Q: The target is the UPF0102 protein E4J94_08905 from Weeksellaceae: MSVSYDFGREAEEFAVNYLMEKGYKILARNYFYRKAEIDIIAQLETEIIIIEVKARTSNYISEPETAVNMNKKKLLILAADDFIQKNNFISDVRFDILALLKKQQSWSVKHIINAFNASEI

The starting antibody Fv, numbered sequentially along each chain, is: VH: QVQLLQGGAGLLKPSETLSLTCAVYGGSVSGYFWSWIRQPPGKGLEWIGEIYNSGAAFYNPSLESRISISVDTSKNQVFLRVRFVTAADTAVYFCSGPEAGTQRDYAFSIWGQGTMVTVSS VL: DIVMTQSPLSLPVTPGEPASISCRSSQSLLNSNGLNILVWYLQKPGQAPHLLIYLASNRYSGVPGRFSGSGSGTDFTLKISRVEVEDVGVYYCMQDFSEATTFGQGTKLEIK

Structure prediction before any mutation:
Amino acid sequence: MSVSYDFGREAEEFAVNYLMEKGYKILARNYFYRKAEIDIIAQLETEIIIIEVKARTSNYISEPETAVNMNKKKLLILAADDFIQKNNFISDVRFDILALLKKQQSWSVKHIINAFNASEI
Amino acid sequence: QVQLLQGGAGLLKPSETLSLTCAVYGGSVSGYFWSWIRQPPGKGLEWIGEIYNSGAAFYNPSLESRISISVDTSKNQVFLRVRFVTAADTAVYFCSGPEAGTQRDYAFSIWGQGTMVTVSS
Amino acid sequence: DIVMTQSPLSLPVTPGEPASISCRSSQSLLNSNGLNILVWYLQKPGQAPHLLIYLASNRYSGVPGRFSGSGSGTDFTLKISRVEVEDVGVYYCMQDFSEATTFGQGTKLEIK
């Protein structure tokens, strides 16, 4: 595995633990449907939460943390709909970004709740 | 079993708009994704684009400016439009989609019979 | 776009003999779940294509057992253990990994 691949796996593991400590139930990781991939699907109370994990090692930001291009949004919504249908959920769906910055011995976390919604599409 | 019946054969003049229909029988157009693929005479397959029940559509970048794909749930039909046709758009056009209620969402398992479209010189 | 390259482009075969078709992609089709998003189709003369193999190695329902798919990442192979006359046609590989689906050029299998 490459260094970038190991970093991404480490970030995702941290994200899962972080969400569980905050009371989220993890429903799926790396959920694929067609051309779409969701990093983490979680549940909080009755709501289904679609989480995109964005991890970096530098505090340099070339784009706002909430930036998700239109095609990526379409893909995330598509995969979320598939997950809901196949698992017979009737829950509301929320789209979050979990922005992680790797520091020497720890992670800095910014959890952007409701980063976008399906009506933007 | 779901069947796809394509409408019409076409002879078009350059600059006209190609309009094709794909009628879905034995199932609902809802809950599926639908794709269009074309094949110029004696040549290989070229993906045109696809549309999901959500209304999200994805197009071949080389054709994107001239293509639209839509679904009419009341008529249980899928549509393809290609604007400003030229002789290069002469091809057999196929519609396709996945088999209902299957794990084969990763492939085009159901195909229409094909519609020959000829653009005169 | 991901370029799909098939070889050979023409494959004459004697019935009863094996056949093998290669498909190479310009980038990996292996997703983070370990799935290869590669598909094989057969288009018989005068027909629409029909599905043979999905996810690189899974045989579609009703496809004879003599067909098998293998490979990972960028290199994939379709094998026919014993070619029958009904196997004549053009074989296409397809990737559905990226936003833009692309096909290989096709391999025409014909009887010697």

A: Every structure and every effect on binding here comes from computation, not experiment.

Q: The first design swaps heavy-chain A to I at position 56 and R to G at position 104. Would you keep it or drop it?

A: Keep it; predicted binding improves greatly. In CDR-H2, A56 packs against target K74, while the larger I56 also reaches I77, plausibly burying more nonpolar surface. Position 104 has no steady contact before or after, but neither swap is isolated. Both enter the parent sequence.

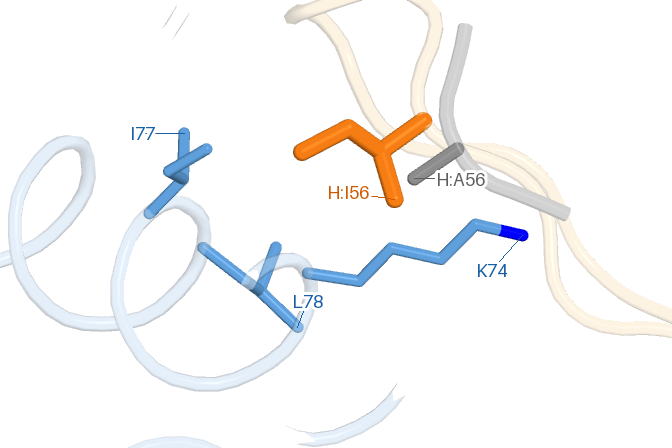
Heavy-chain A to I at position 56 near target K74, I77 and L78, with old side chains gray, new ones orange and target residues blue throughout the close-ups. Here and below, any dashes link polar atoms that lie close in one sampled model; only those that persist from model to model count as bonds in the text.

Q: Give a verdict on heavy-chain Y to R at position 52 with light-chain S to G at position 32: tighter, looser or the same?

A: Much looser, by prediction, so the parent sequence stays. Heavy-chain Y52 lies against target Y33, R34 and L78 and hydrogen-bonds to R34; light-chain S32 hydrogen-bonds to target E37. The new design has no reliable placement. An arginine beside R34 may be repelled, but either swap could be responsible.

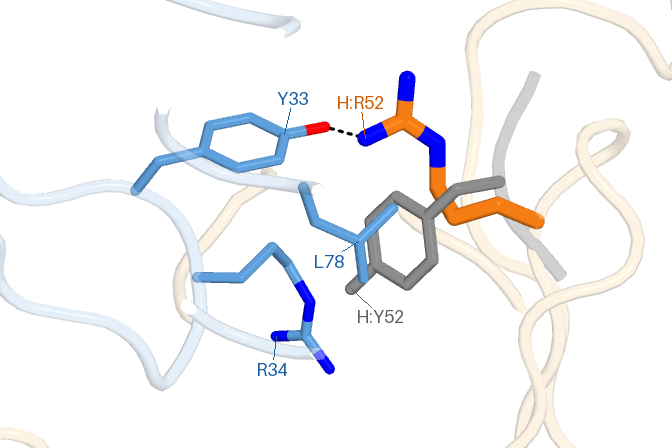
Heavy-chain Y to R at position 52, with target Y33, R34 and L78.

Q: Is heavy-chain Y to S at position 52 likely to strengthen binding?

A: No, it is predicted to weaken it, and is dropped. Serine holds none of the tyrosine's contacts steadily. Heavy-chain F33 picks up target Y33 and L78, apparently without making up for the missing ring.

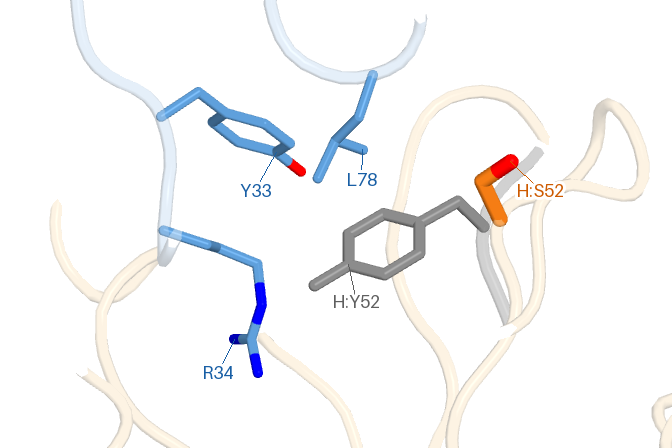
Heavy-chain Y to S at position 52, with target Y33, R34 and L78.

Q: Would you keep or drop heavy-chain A to E at position 100?

A: Either way; predicted binding hardly shifts. Neither residue at this CDR-H3 position steadily touches the target, so the charge seems to have no partner. The parent sequence retains alanine.

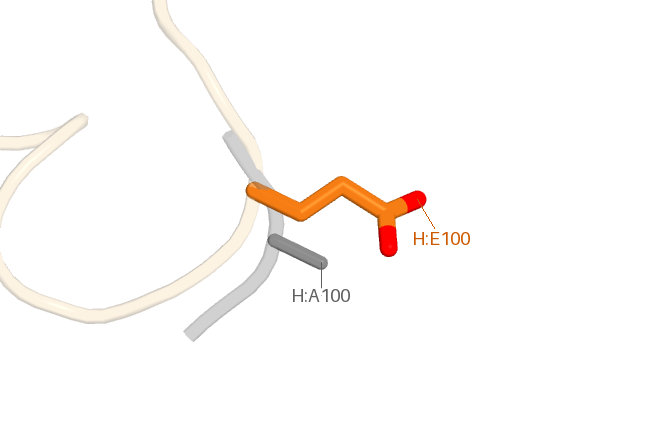
Heavy-chain A to E at position 100, with no target residue close enough to draw.

Q: Tighter, looser or the same for light-chain A to K at position 100?

A: About the same in the model, and it is not adopted. This CDR-L3 alanine only grazes target K35 and the lysine finds no lasting contact, so little appears to be at stake.

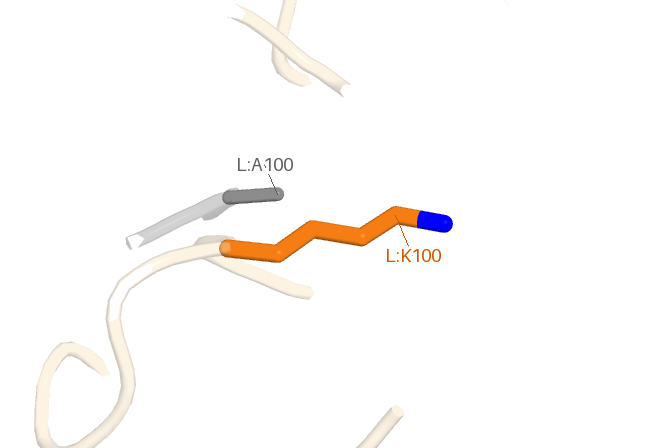
Light-chain A to K at position 100, with no target residue close enough to draw.

Q: Is light-chain N to R at position 31 likely to strengthen binding?

A: Yes, the prediction improves, and it joins the parent sequence. Both residues rest against target F32 from CDR-L1, while light-chain N33 loses its hydrogen bond to the target N30 backbone. Arginine can stack well on an aromatic ring, but the contacts alone don't explain the gain.

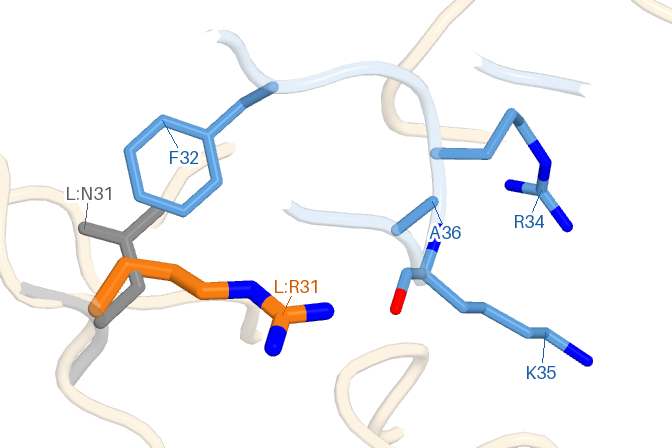
Light-chain N to R at position 31, with target F32, R34, K35 and A36.

Q: Keep or drop heavy-chain I to R at position 56?

A: Drop it; predicted binding suffers badly. Isoleucine fits against target K74 and I77, whereas with arginine the complex cannot be modelled with confidence. A long, positive side chain probably suits neither the nearby lysine's charge nor the nonpolar surface.

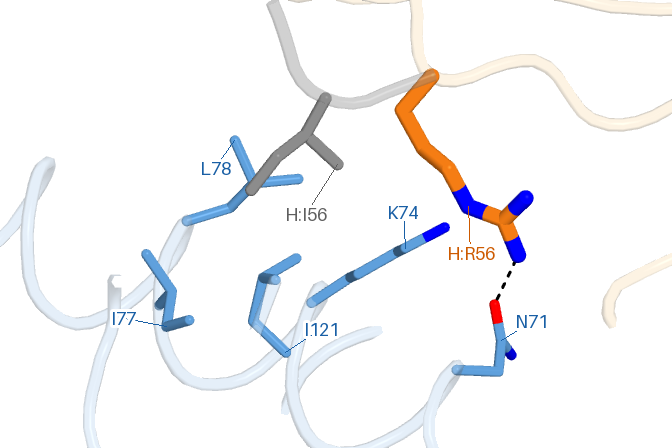
Heavy-chain I to R at position 56, with target N71, K74, I77, L78 and I121.

Q: What is your verdict on light-chain S to T at position 98?

A: Much the same computed binding, so serine stays. Both residues merely brush target K35, and the extra methyl group seems to find nothing to pack against.

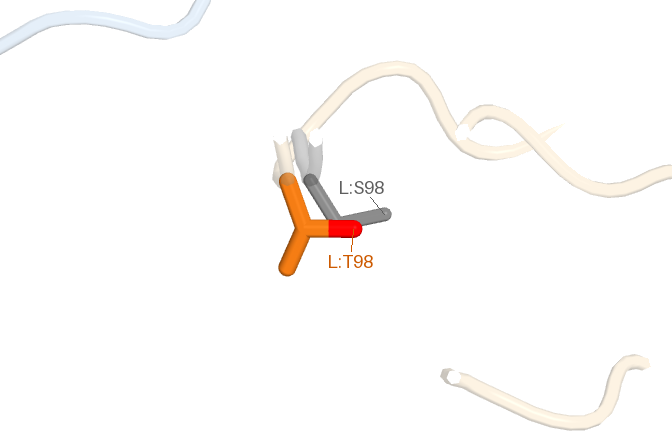
Light-chain S to T at position 98, with no target residue close enough to draw.

Q: Is heavy-chain E to G at position 50 likely to strengthen binding?

A: No, it is predicted to weaken it sharply, and is dropped. E50 forms salt bridges with target R34 and K35; glycine forms neither. Heavy-chain Y52 also loses its hold on R34, and a new backbone hydrogen bond between light-chain S98 and K35 seems poor compensation. The acid probably both balances the positive pair and positions R34.

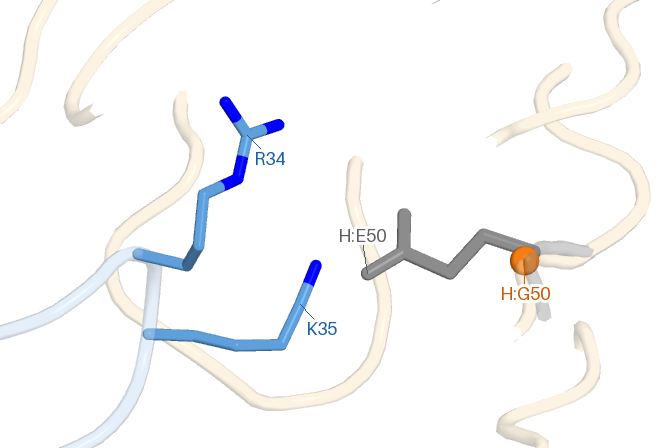
Heavy-chain E to G at position 50, with target R34 and K35.

Q: With light-chain R31 now in place, would you keep or drop heavy-chain Y to S at position 52?

A: Drop it; predicted binding suffers again. Serine gives up target Y33 and R34 and only skims L78. Heavy-chain F33 again gains Y33 and L78, while heavy-chain D105 loses its packing on Y33. Tyrosine's reach seems to matter in both backgrounds.

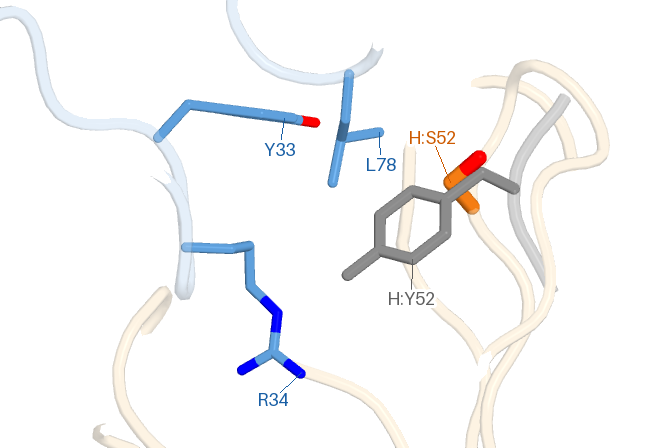
Heavy-chain Y to S at position 52, alongside target Y33, R34 and L78.

Q: Tighter, looser or the same for light-chain F to M at position 97?

A: About the same, by prediction, and the parent sequence is unchanged. Ring and flexible chain alike make only glancing contact with target K35, suggesting little direct role for this side chain.

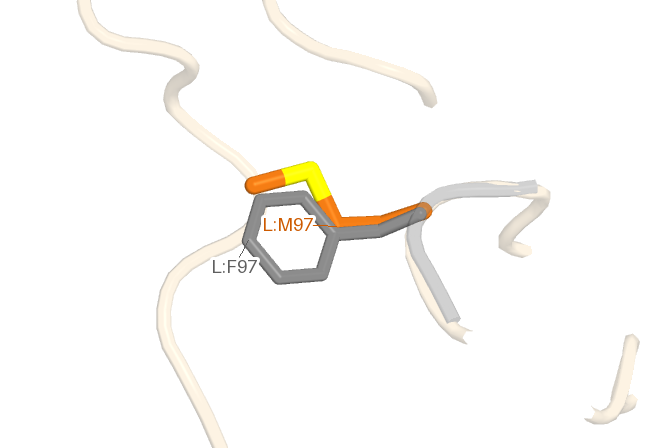
Light-chain F to M at position 97, with no target residue close enough to draw.

Q: Is heavy-chain D to N at position 105 likely to strengthen binding?

A: No, it is predicted to be neutral, so aspartate stays. From CDR-H3, D105 packs against target Y33, has a backbone hydrogen bond with R34 and forms a salt bridge with K86, but sits near the like-charged D82. Asparagine just grazes Y33 and R34. Relief from repulsion may offset the lost attractions.

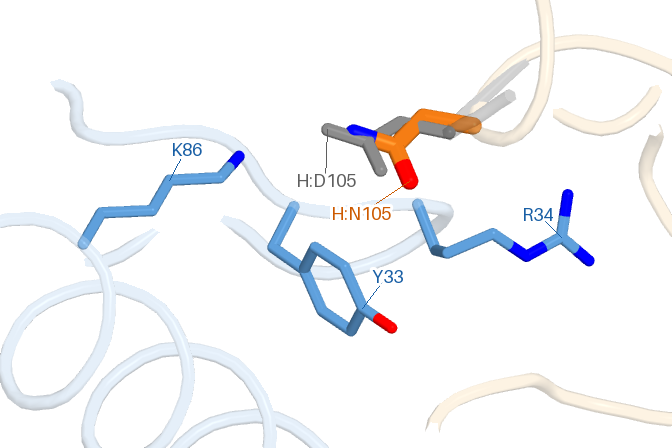
Heavy-chain D to N at position 105, with target Y33, R34 and K86.

Q: Keep or drop heavy-chain D to W at position 105 with light-chain N to A at position 33?

A: Drop it; modelled binding suffers. Tryptophan retains target Y33 but loses the bonds to R34 and K86. The alanine gives up packing on target F32, which light-chain L35 takes up, and scarcely reaches target N30 and E37. Since asparagine at 105 is tolerated, tryptophan's bulk or the light-chain swap may matter more than the lost charge.

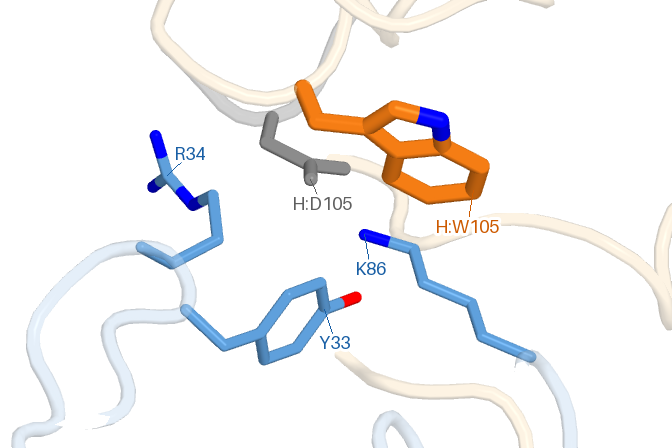
Heavy-chain D to W at position 105, with target Y33, R34 and K86.

Q: What is your verdict on heavy-chain I to L at position 56 with light-chain N to R at position 33?

A: Far looser in the prediction, so neither is kept. Beforehand, heavy-chain I56 meets target K74 and I77, and light-chain N33 meets F32; afterwards, no dependable binding arrangement emerges. Leucine's branching might fit poorly, or arginine might crowd CDR-L1, but the effects cannot be separated.

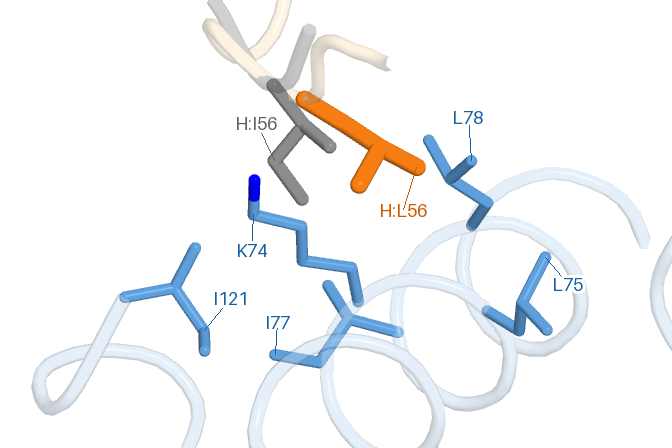
Heavy-chain I to L at position 56, laid onto the earlier design's pose, with target K74, L75, I77, L78 and I121.

Q: Is heavy-chain S to Y at position 54 likely to strengthen binding?

A: Yes, the model favors it, and it enters the parent sequence. Serine hardly reaches target D81, whereas tyrosine packs against that helix residue and hydrogen-bonds to it. The longer side chain apparently bridges a gap from CDR-H2.

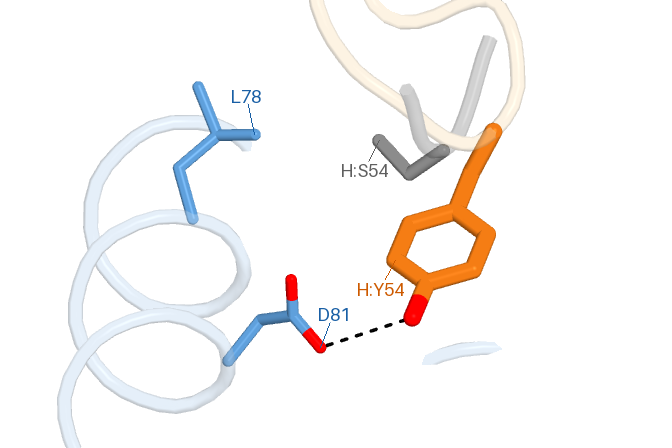
Heavy-chain S to Y at position 54, with target L78 and D81.

Q: Keep or drop heavy-chain F to A at position 33 with light-chain D to V at position 96?

A: Drop it; predicted binding suffers. The alanine, in CDR-H1, still packs against target R34, and heavy-chain Y106 joins in. But valine trades the aspartate's salt bridges with R34 and K35 for simple packing on K35, and heavy-chain D105 moves away from target Y33, D82 and K86. Either swap could contribute.

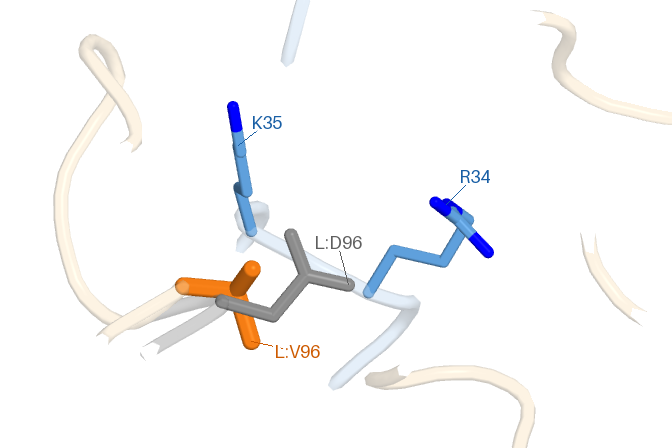
Light-chain D to V at position 96, with target R34 and K35.

Q: Tighter, looser or the same for heavy-chain F to A at position 33 alone?

A: Much looser, by prediction, and it is dropped. Phenylalanine's packing on target R34 dwindles to a graze, and heavy-chain Y52 loses its hydrogen bond to R34, suggesting that the ring steadies this arginine. Light-chain S32 gains a hydrogen bond to target E37 and light-chain D96 packs on K35, evidently to little benefit. The contacts don't explain why the double swap fares less badly.

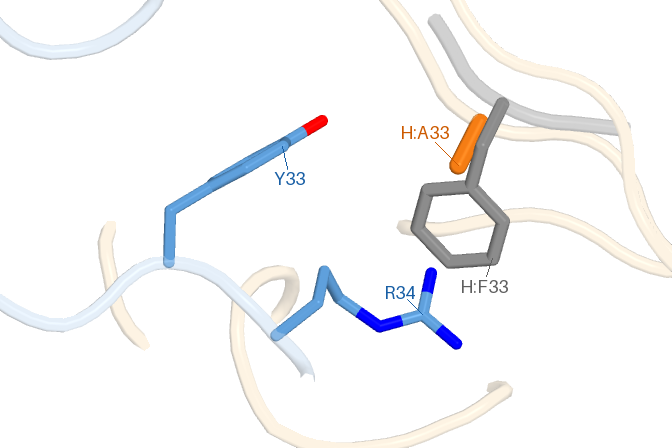
Heavy-chain F to A at position 33, with target Y33 and R34.

Q: Which design comes out best overall?

A: The one carrying heavy-chain Y54, I56 and G104 with light-chain R31. Its predicted binding is far better than the start's, with moderate confidence in the modelled interface: VH: QVQLLQGGAGLLKPSETLSLTCAVYGGSVSGYFWSWIRQPPGKGLEWIGEIYNYGIAFYNPSLESRISISVDTSKNQVFLRVRFVTAADTAVYFCSGPEAGTQGDYAFSIWGQGTMVTVSS VL: DIVMTQSPLSLPVTPGEPASISCRSSQSLLRSNGLNILVWYLQKPGQAPHLLIYLASNRYSGVPGRFSGSGSGTDFTLKISRVEVEDVGVYYCMQDFSEATTFGQGTKLEIK

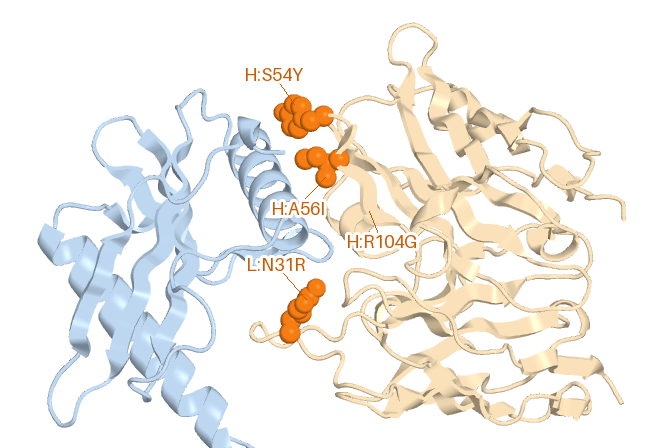
The final complex, with the target pale blue, the binder pale orange and side chains that differ from the start as orange spheres.

Q: What does this target want from a binder?

A: The predictions favor surrounding the target's R34 and K35 loop with acids and rings. Heavy-chain E50 and light-chain D96 form the salt bridges, heavy-chain F33 and Y52 pack against R34, and light-chain E99 and T101 hydrogen-bond to K35. Light-chain position 31 prefers arginine to asparagine; in the final model it touches target F32 and hydrogen-bonds to the R34 backbone.

Along the target's helix, the predictions favor nonpolar heavy-chain I56 against K74, I77 and L78, with heavy-chain F58 covering K74, L75 and L78, and a long hydrogen-bonding residue, heavy-chain Y54, reaching D81.

They argue against shrinking heavy-chain F33, E50 or Y52, and against arginine at heavy-chain 56. The swaps at heavy-chain 100 and light-chain 97, 98 and 100, where side chains have little or no target contact, offer no predicted gain.